A glutamine near the end of a helix sits at the center of this site on YffB, a protein from Gammaproteobacteria. The binder is a nanobody, with residues numbered sequentially along each chain. Every structure here is predicted, and every binding verdict is computed from those models rather than measured.

Target: MTTTLYGIKNCDTVKKARKWLEENTIDYTFHDFRVDGINADMITGWLQQQPVEKLVNKRSTTWKQLSDDDKNNLSDTSAISLCVAHETLVKRPVLDHNGDIHLGFKAADYTAIFGK

Starting nanobody: EVQLLESGGGEVQPGGSLRLSCAASGFTVSSYLMSWYRQAPGKQREWVSTIDRSGGTLYAESVKGRFTISRDNAKNTLYLQMSSLRAEDTAVYYCAKGADPGSSSGIPGPSWGQGTLVTVKP

That glutamine, target Gln48, initially meets binder Ser35, Tyr37, Ala99 and Pro110. Each candidate below makes swaps in the parent, the best nanobody so far, and only an improvement is carried forward.

## Candidate 1

With Gly56 to Tyr and binder Asp100 to Met, predicted binding gets worse. The original residues, in CDR2 and CDR3, only graze target Thr77 and Pro51, respectively. The variant cannot be placed reliably, and such light contacts do not explain the loss.

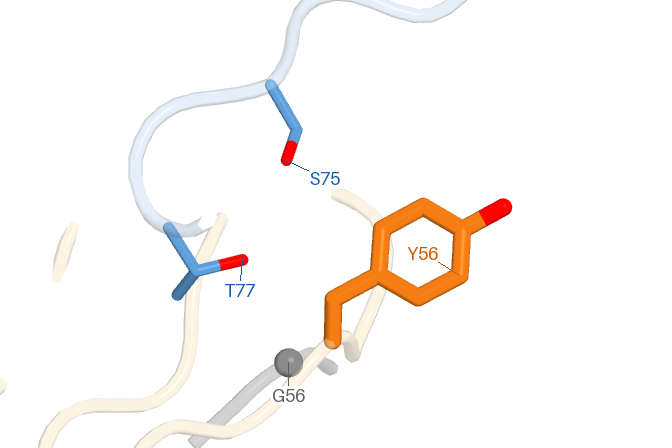
Gly56 to Tyr near target Ser75 and Thr77, with the old residue gray, the new one orange and the target's residues blue. In every panel, a dashed line is a polar contact in that particular model; a bond that most other predictions lack is treated as absent in the text.

## Candidate 2

Summary for Asp52 to Lys and Ser103 to Trp: a large predicted setback. In the parent, CDR2 Asp52 hydrogen-bonds to target Ser75, Thr77 and the backbone of Asp76 and Thr77, while the backbone of CDR3 Ser103 bonds to target Lys54. No dependable pose emerges, perhaps because lysine cannot accept hydrogen bonds as aspartate does.

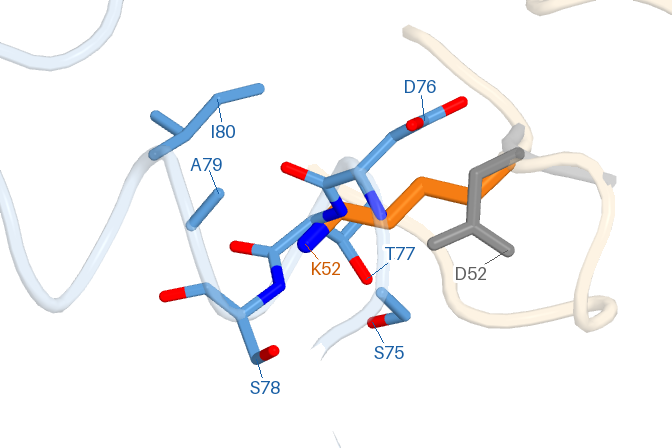
Asp52 to Lys, overlaid on the parent's pose beside target Ser75 through Ile80.

## Candidate 3

Predicted affinity for Ser104 to Asp, Ser105 to Asp and Ile107 to Asp is severely compromised. The parent's CDR3 serines lie by target Lys54, Ser104 bonding through its backbone, and Ile107 brushes target Gln49. Clustered negative charges might distort the loop, though the new placement is uncertain.

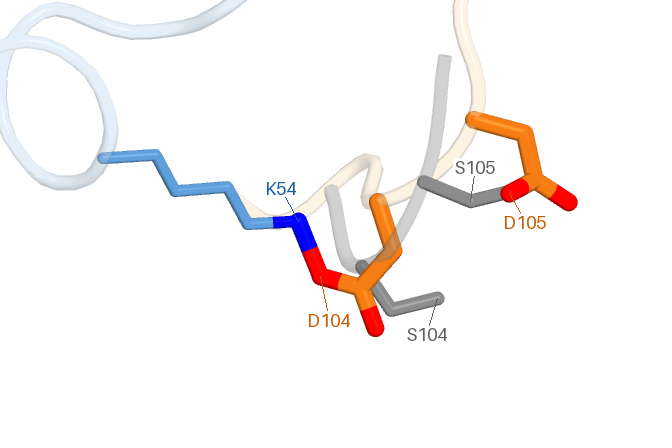
Ser104 to Asp and Ser105 to Asp near target Lys54.

## Candidate 4

When it comes to Leu33 to Gly and Arg53 to Leu, modelled binding gets much worse. CDR1 Leu33 rests against target Leu47 and Asp76, and CDR2 Arg53 forms salt bridges with target Glu53 and Asp76. Removing both bulk and charge may explain why the variant finds no convincing fit.

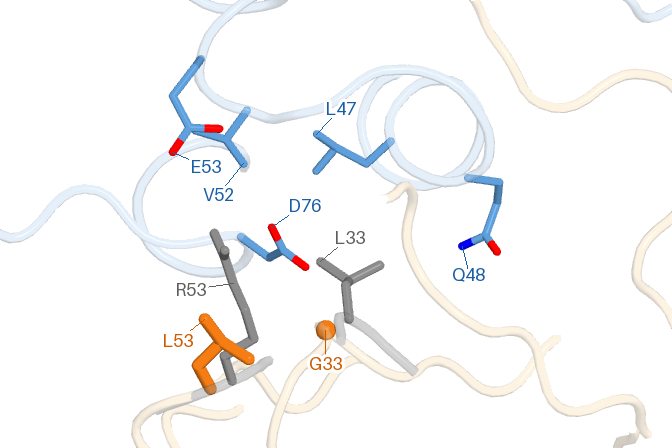
Leu33 to Gly and Arg53 to Leu near target Leu47, Glu53 and Asp76.

## Candidate 5

Summary for Gly98 to Pro and Ala99 to Gly: a predicted improvement. In CDR3, Pro98 presses against target Gln48, which glycine only skimmed. Gly99 keeps the backbone-to-backbone hydrogen bond with that glutamine but gives up alanine's packing against target Gln49 and Gln50.

Binder Ile107 now settles against target Gln49, while binder Ser103 and Ser104 lose their bonds to target Lys54. Proline may stiffen the loop while glycine lets it turn. This becomes the parent.

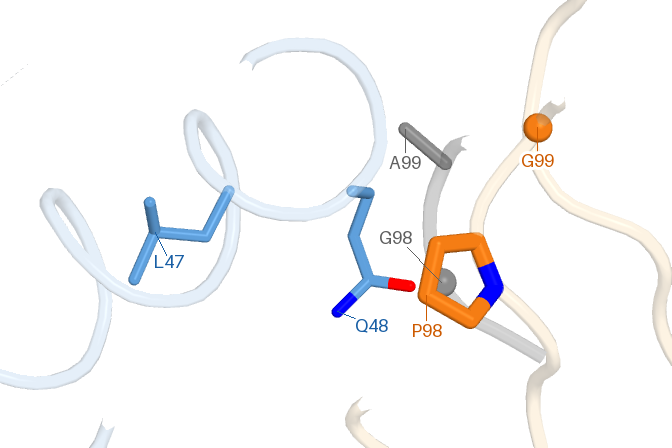
Gly98 to Pro and Ala99 to Gly near target Leu47 and Gln48, with the old binder overlaid on the new pose.

## Candidate 6

Predicted affinity for Leu33 to Phe, Arg53 to Met and Ile107 to Leu is improved. In this parent, Leu33 packs only against target Asp76, whereas Phe33 also covers target Leu47 and Gln48. Framework Trp47 gains a backbone hydrogen bond to target Asp41.

Met53, however, forfeits arginine's salt bridges, and Leu107 merely brushes target Gln49, where isoleucine lay against target Gln49, Ile101 and His102. The broad aromatic ring plausibly outweighs these losses, though its effect is not isolated. All three swaps enter the parent.

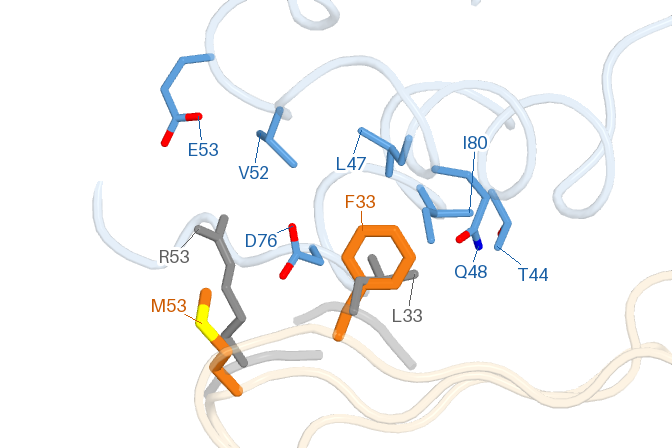
Leu33 to Phe and Arg53 to Met near target Leu47, Gln48, Glu53 and Asp76.

## Candidate 7

With Ser35 to Thr, Asp52 to Asn and Gly109 to Leu, predicted binding gets much worse. Binder Ser35 lightly touches target Thr44 and Gln48, as Gly109 does target Gln49. Asparagine could weaken the hydrogen bonding around target Thr77, or the larger residues could crowd the helix. The model is too uncertain to say.

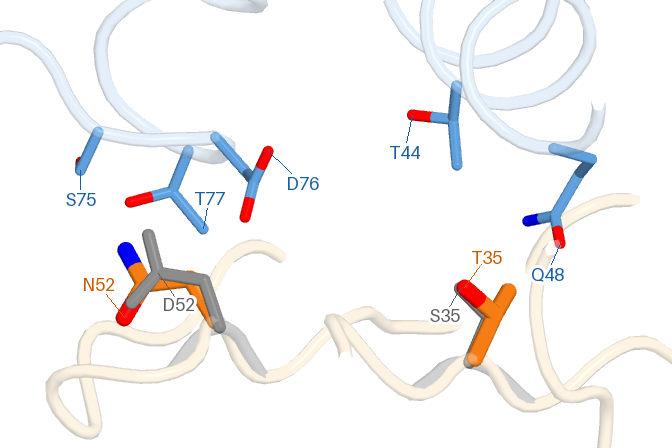
Asp52 to Asn and Ser35 to Thr, overlaid on the parent's pose near target Gln48, Ser75 and Thr77.

## Candidate 8

Summary for Pro98 to Ser and Leu107 to Ile: a major computed setback. Serine removes the ring that sits against target Gln48, while the replaced leucine has little hold on target Gln49. A looser CDR3 is a reasonable guess, with no trustworthy pose to check it against.

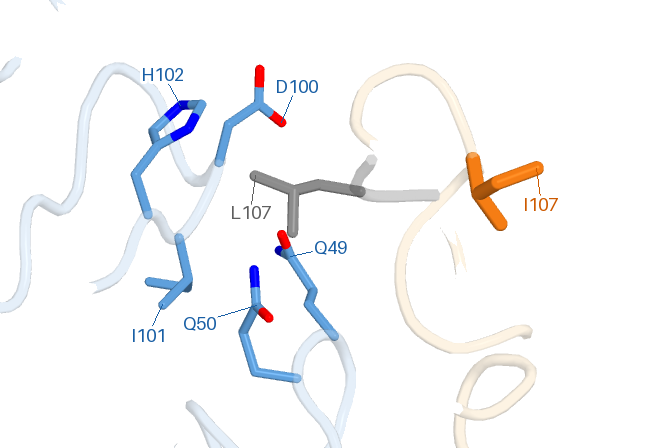
Leu107 to Ile, overlaid on the parent's pose near target Gln49, Asp100 and His102.

## Candidate 9

Expected affinity for Phe33 to Ser, Gly56 to Tyr and Pro108 to Thr is badly compromised. Binder Gly56 only skims target Thr77, and Pro108 skims target Gln48 and Gln49. Losing Phe33's broad packing therefore seems the likeliest cause, although the variant's position is unresolved.

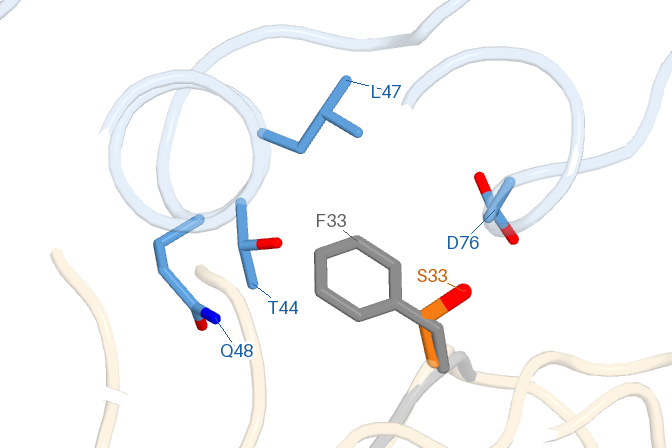
Phe33 to Ser, overlaid on the parent's pose near target Leu47, Gln48 and Asp76.

## Candidate 10

When it comes to Phe33 to Asn, Gly56 to Thr and Gly106 to Leu, modelled binding falls sharply. The nanobody shifts pose, with Asn33 hydrogen-bonding to the backbone of target Ile38 and Val84. Thr56 has no lasting contact, and Leu106 grazes target Thr61 instead of Gln49. The new bonds apparently cannot replace the old fit.

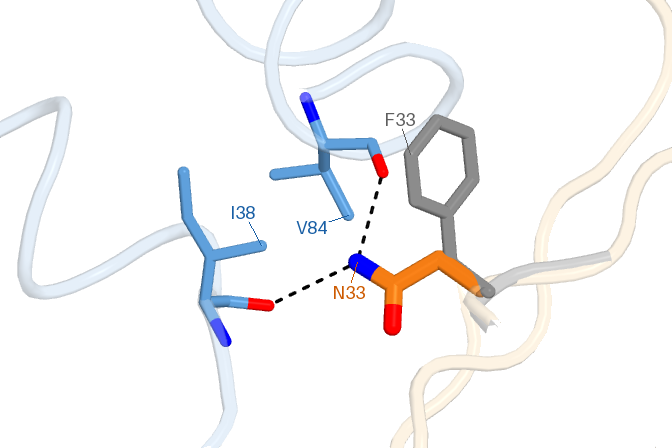
Phe33 to Asn near target Ile38 and Val84, with the old binder overlaid on the new pose.

## Candidate 11

Summary for Phe33 to Leu and Leu107 to Glu: a large predicted setback. Leu33 still meets target Leu47 and Asp76 but no longer packs against Gln48. Glu107 finds no steady partner, and binder Trp47 loses its bond to target Asp41. Reduced coverage and an unpaired charge may both contribute.

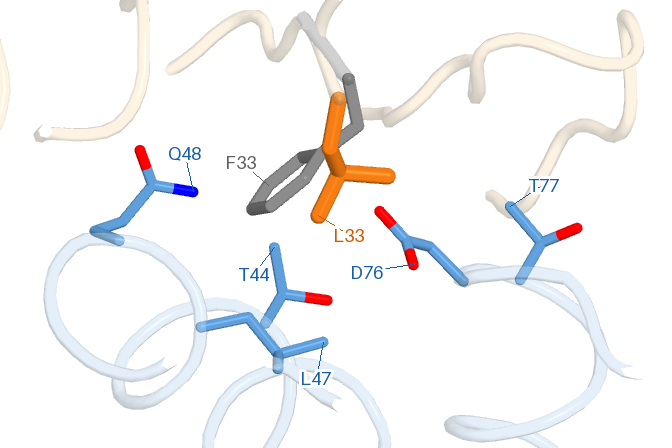
Phe33 to Leu near target Leu47, Gln48 and Asp76.

## Candidate 12

Computed affinity for Asp52 to Asn, Gly106 to Glu and Leu107 to Val is heavily compromised. Both CDR3 positions only brush target Gln49 in the parent. Binder Asp52 sits near the like-charged target Asp76, so neutralizing it might seem helpful. Yet again no reliable complex results, suggesting that its hydrogen bonds outweigh the repulsion.

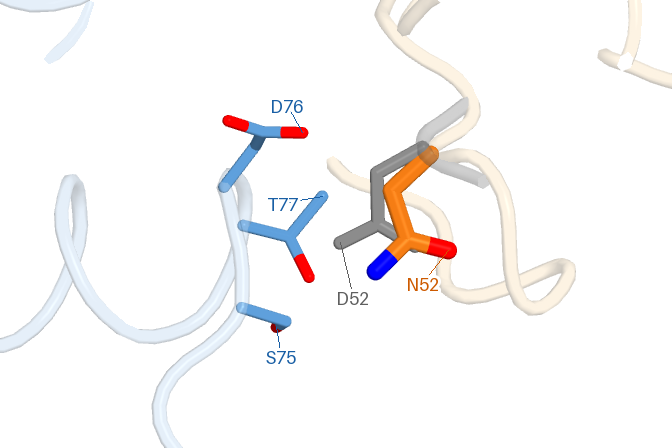
Asp52 to Asn, overlaid on the parent's pose near target Ser75, Asp76 and Thr77.

## Candidate 13

With Asp52 to Tyr, Leu58 to Ser and Lys97 to Glu, predicted binding gets far worse. These swaps remove the hydrogen-bonding carboxylate, shrink the CDR2 leucine that covers target Thr77 and Ile80, and reverse a charge near target Gln48. Any of them could account for the lack of a settled pose.

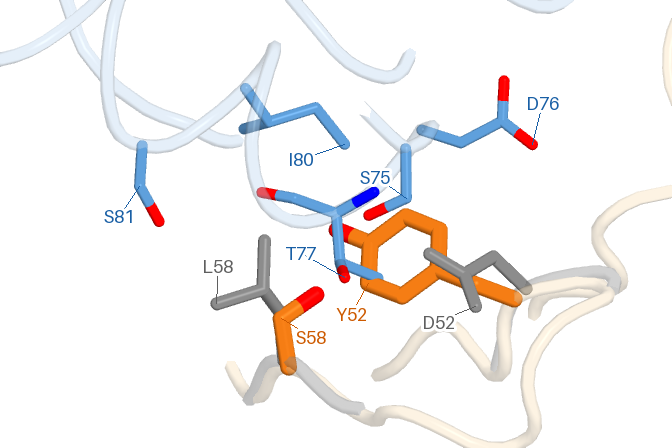
Asp52 to Tyr and Leu58 to Ser, overlaid on the parent's pose near target Ser75, Thr77 and Ile80.

## Candidate 14

Summary for Phe33 to Leu and Ser35 to Tyr: a severe modelled setback. CDR1 loses its ring over target Gln48 and gains bulk where serine just reaches target Thr44 and Gln48. Crowding is possible, but the placement is too doubtful to confirm it.

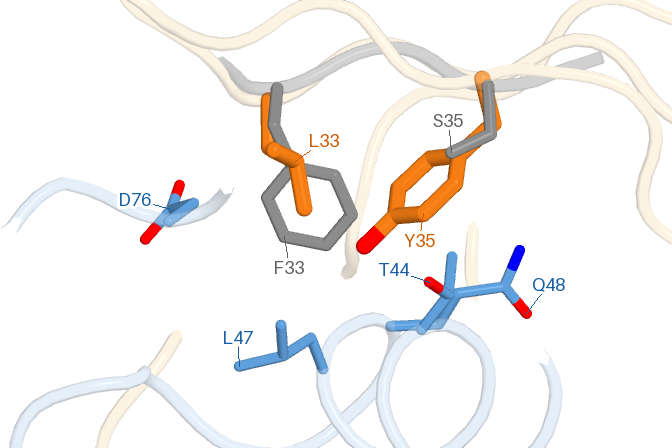
Phe33 to Leu and Ser35 to Tyr near target Thr44, Leu47, Gln48 and Asp76.

## Candidate 15

Predicted affinity for Pro98 to Gly and binder Asp100 to Asn is greatly compromised. That aspartate has no persistent target contact, so suspicion falls on losing proline's rigidity and its fit against target Gln48. The variant has no clear binding geometry.

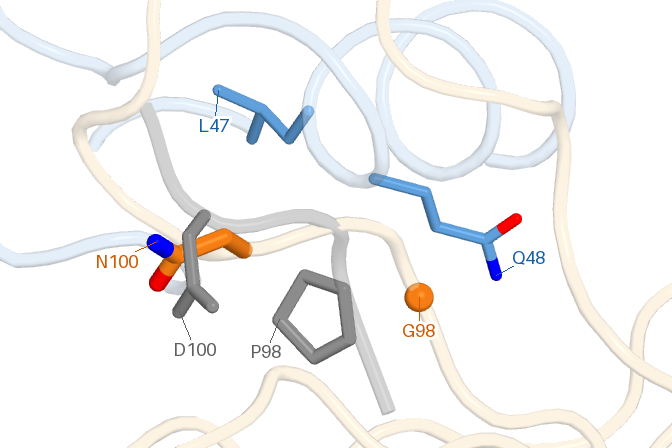
Pro98 to Gly and binder Asp100 to Asn, with target Leu47 and Gln48.

## Candidate 16

Now, when it comes to Leu107 to Ile and Gly109 to Lys, predicted binding gets better. Both old residues only graze target Gln49. Ile107 nestles against target Gln49, Asp100 and His102, while Lys109 lies along target Gln49 and forms a salt bridge with target Asp100. CDR3 thus grips the target's strand, and both swaps are kept. The same isoleucine appears in candidate 8, which points toward the lost proline as the problem there.

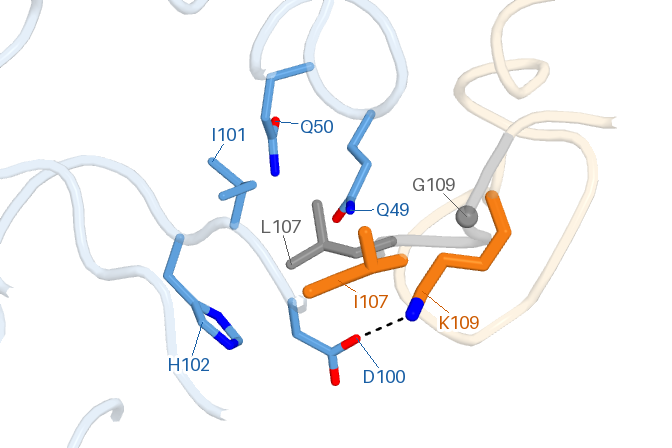
Leu107 to Ile and Gly109 to Lys near target Gln49, Asp100 and His102.

## What the predictions favor

Candidate 16 is the best overall, with far better predicted binding than the start. It carries Phe33, Met53, Pro98, Gly99 and Lys109, with position 107 back at isoleucine.

Final nanobody: EVQLLESGGGEVQPGGSLRLSCAASGFTVSSYFMSWYRQAPGKQREWVSTIDMSGGTLYAESVKGRFTISRDNAKNTLYLQMSSLRAEDTAVYYCAKPGDPGSSSGIPKPSWGQGTLVTVKP

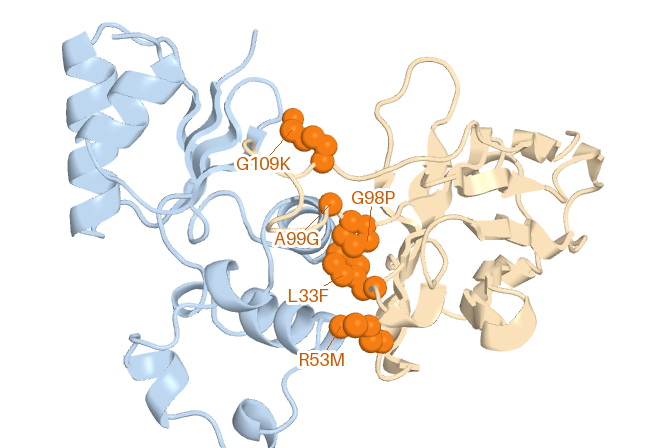
The final complex, with the target pale blue, the binder pale orange and side chains that differ from the start as orange spheres.

The predictions favor surrounding target Gln48 with an aromatic ring at binder position 33, prolines at 98 and 110, and hydrogen bonds from Tyr37 and the Gly99 backbone. Binder Trp47 covers the same helix at target Ala40, Asp41 and Thr44. Around target Thr77, they favor aspartate at binder position 52 and a hydrophobic leucine at 58. Toward target Gln49 and Asp100, they favor a branched isoleucine at binder position 107 paired with a positive lysine at 109.

The salt bridges of binder Arg53 appear expendable alongside other gains. Because swaps come in groups, the cautions are inferences too: avoid small or polar residues at binder position 33, replacing Asp52 or Pro98, enlarging positions 35 or 56, and adding acidic residues to CDR3.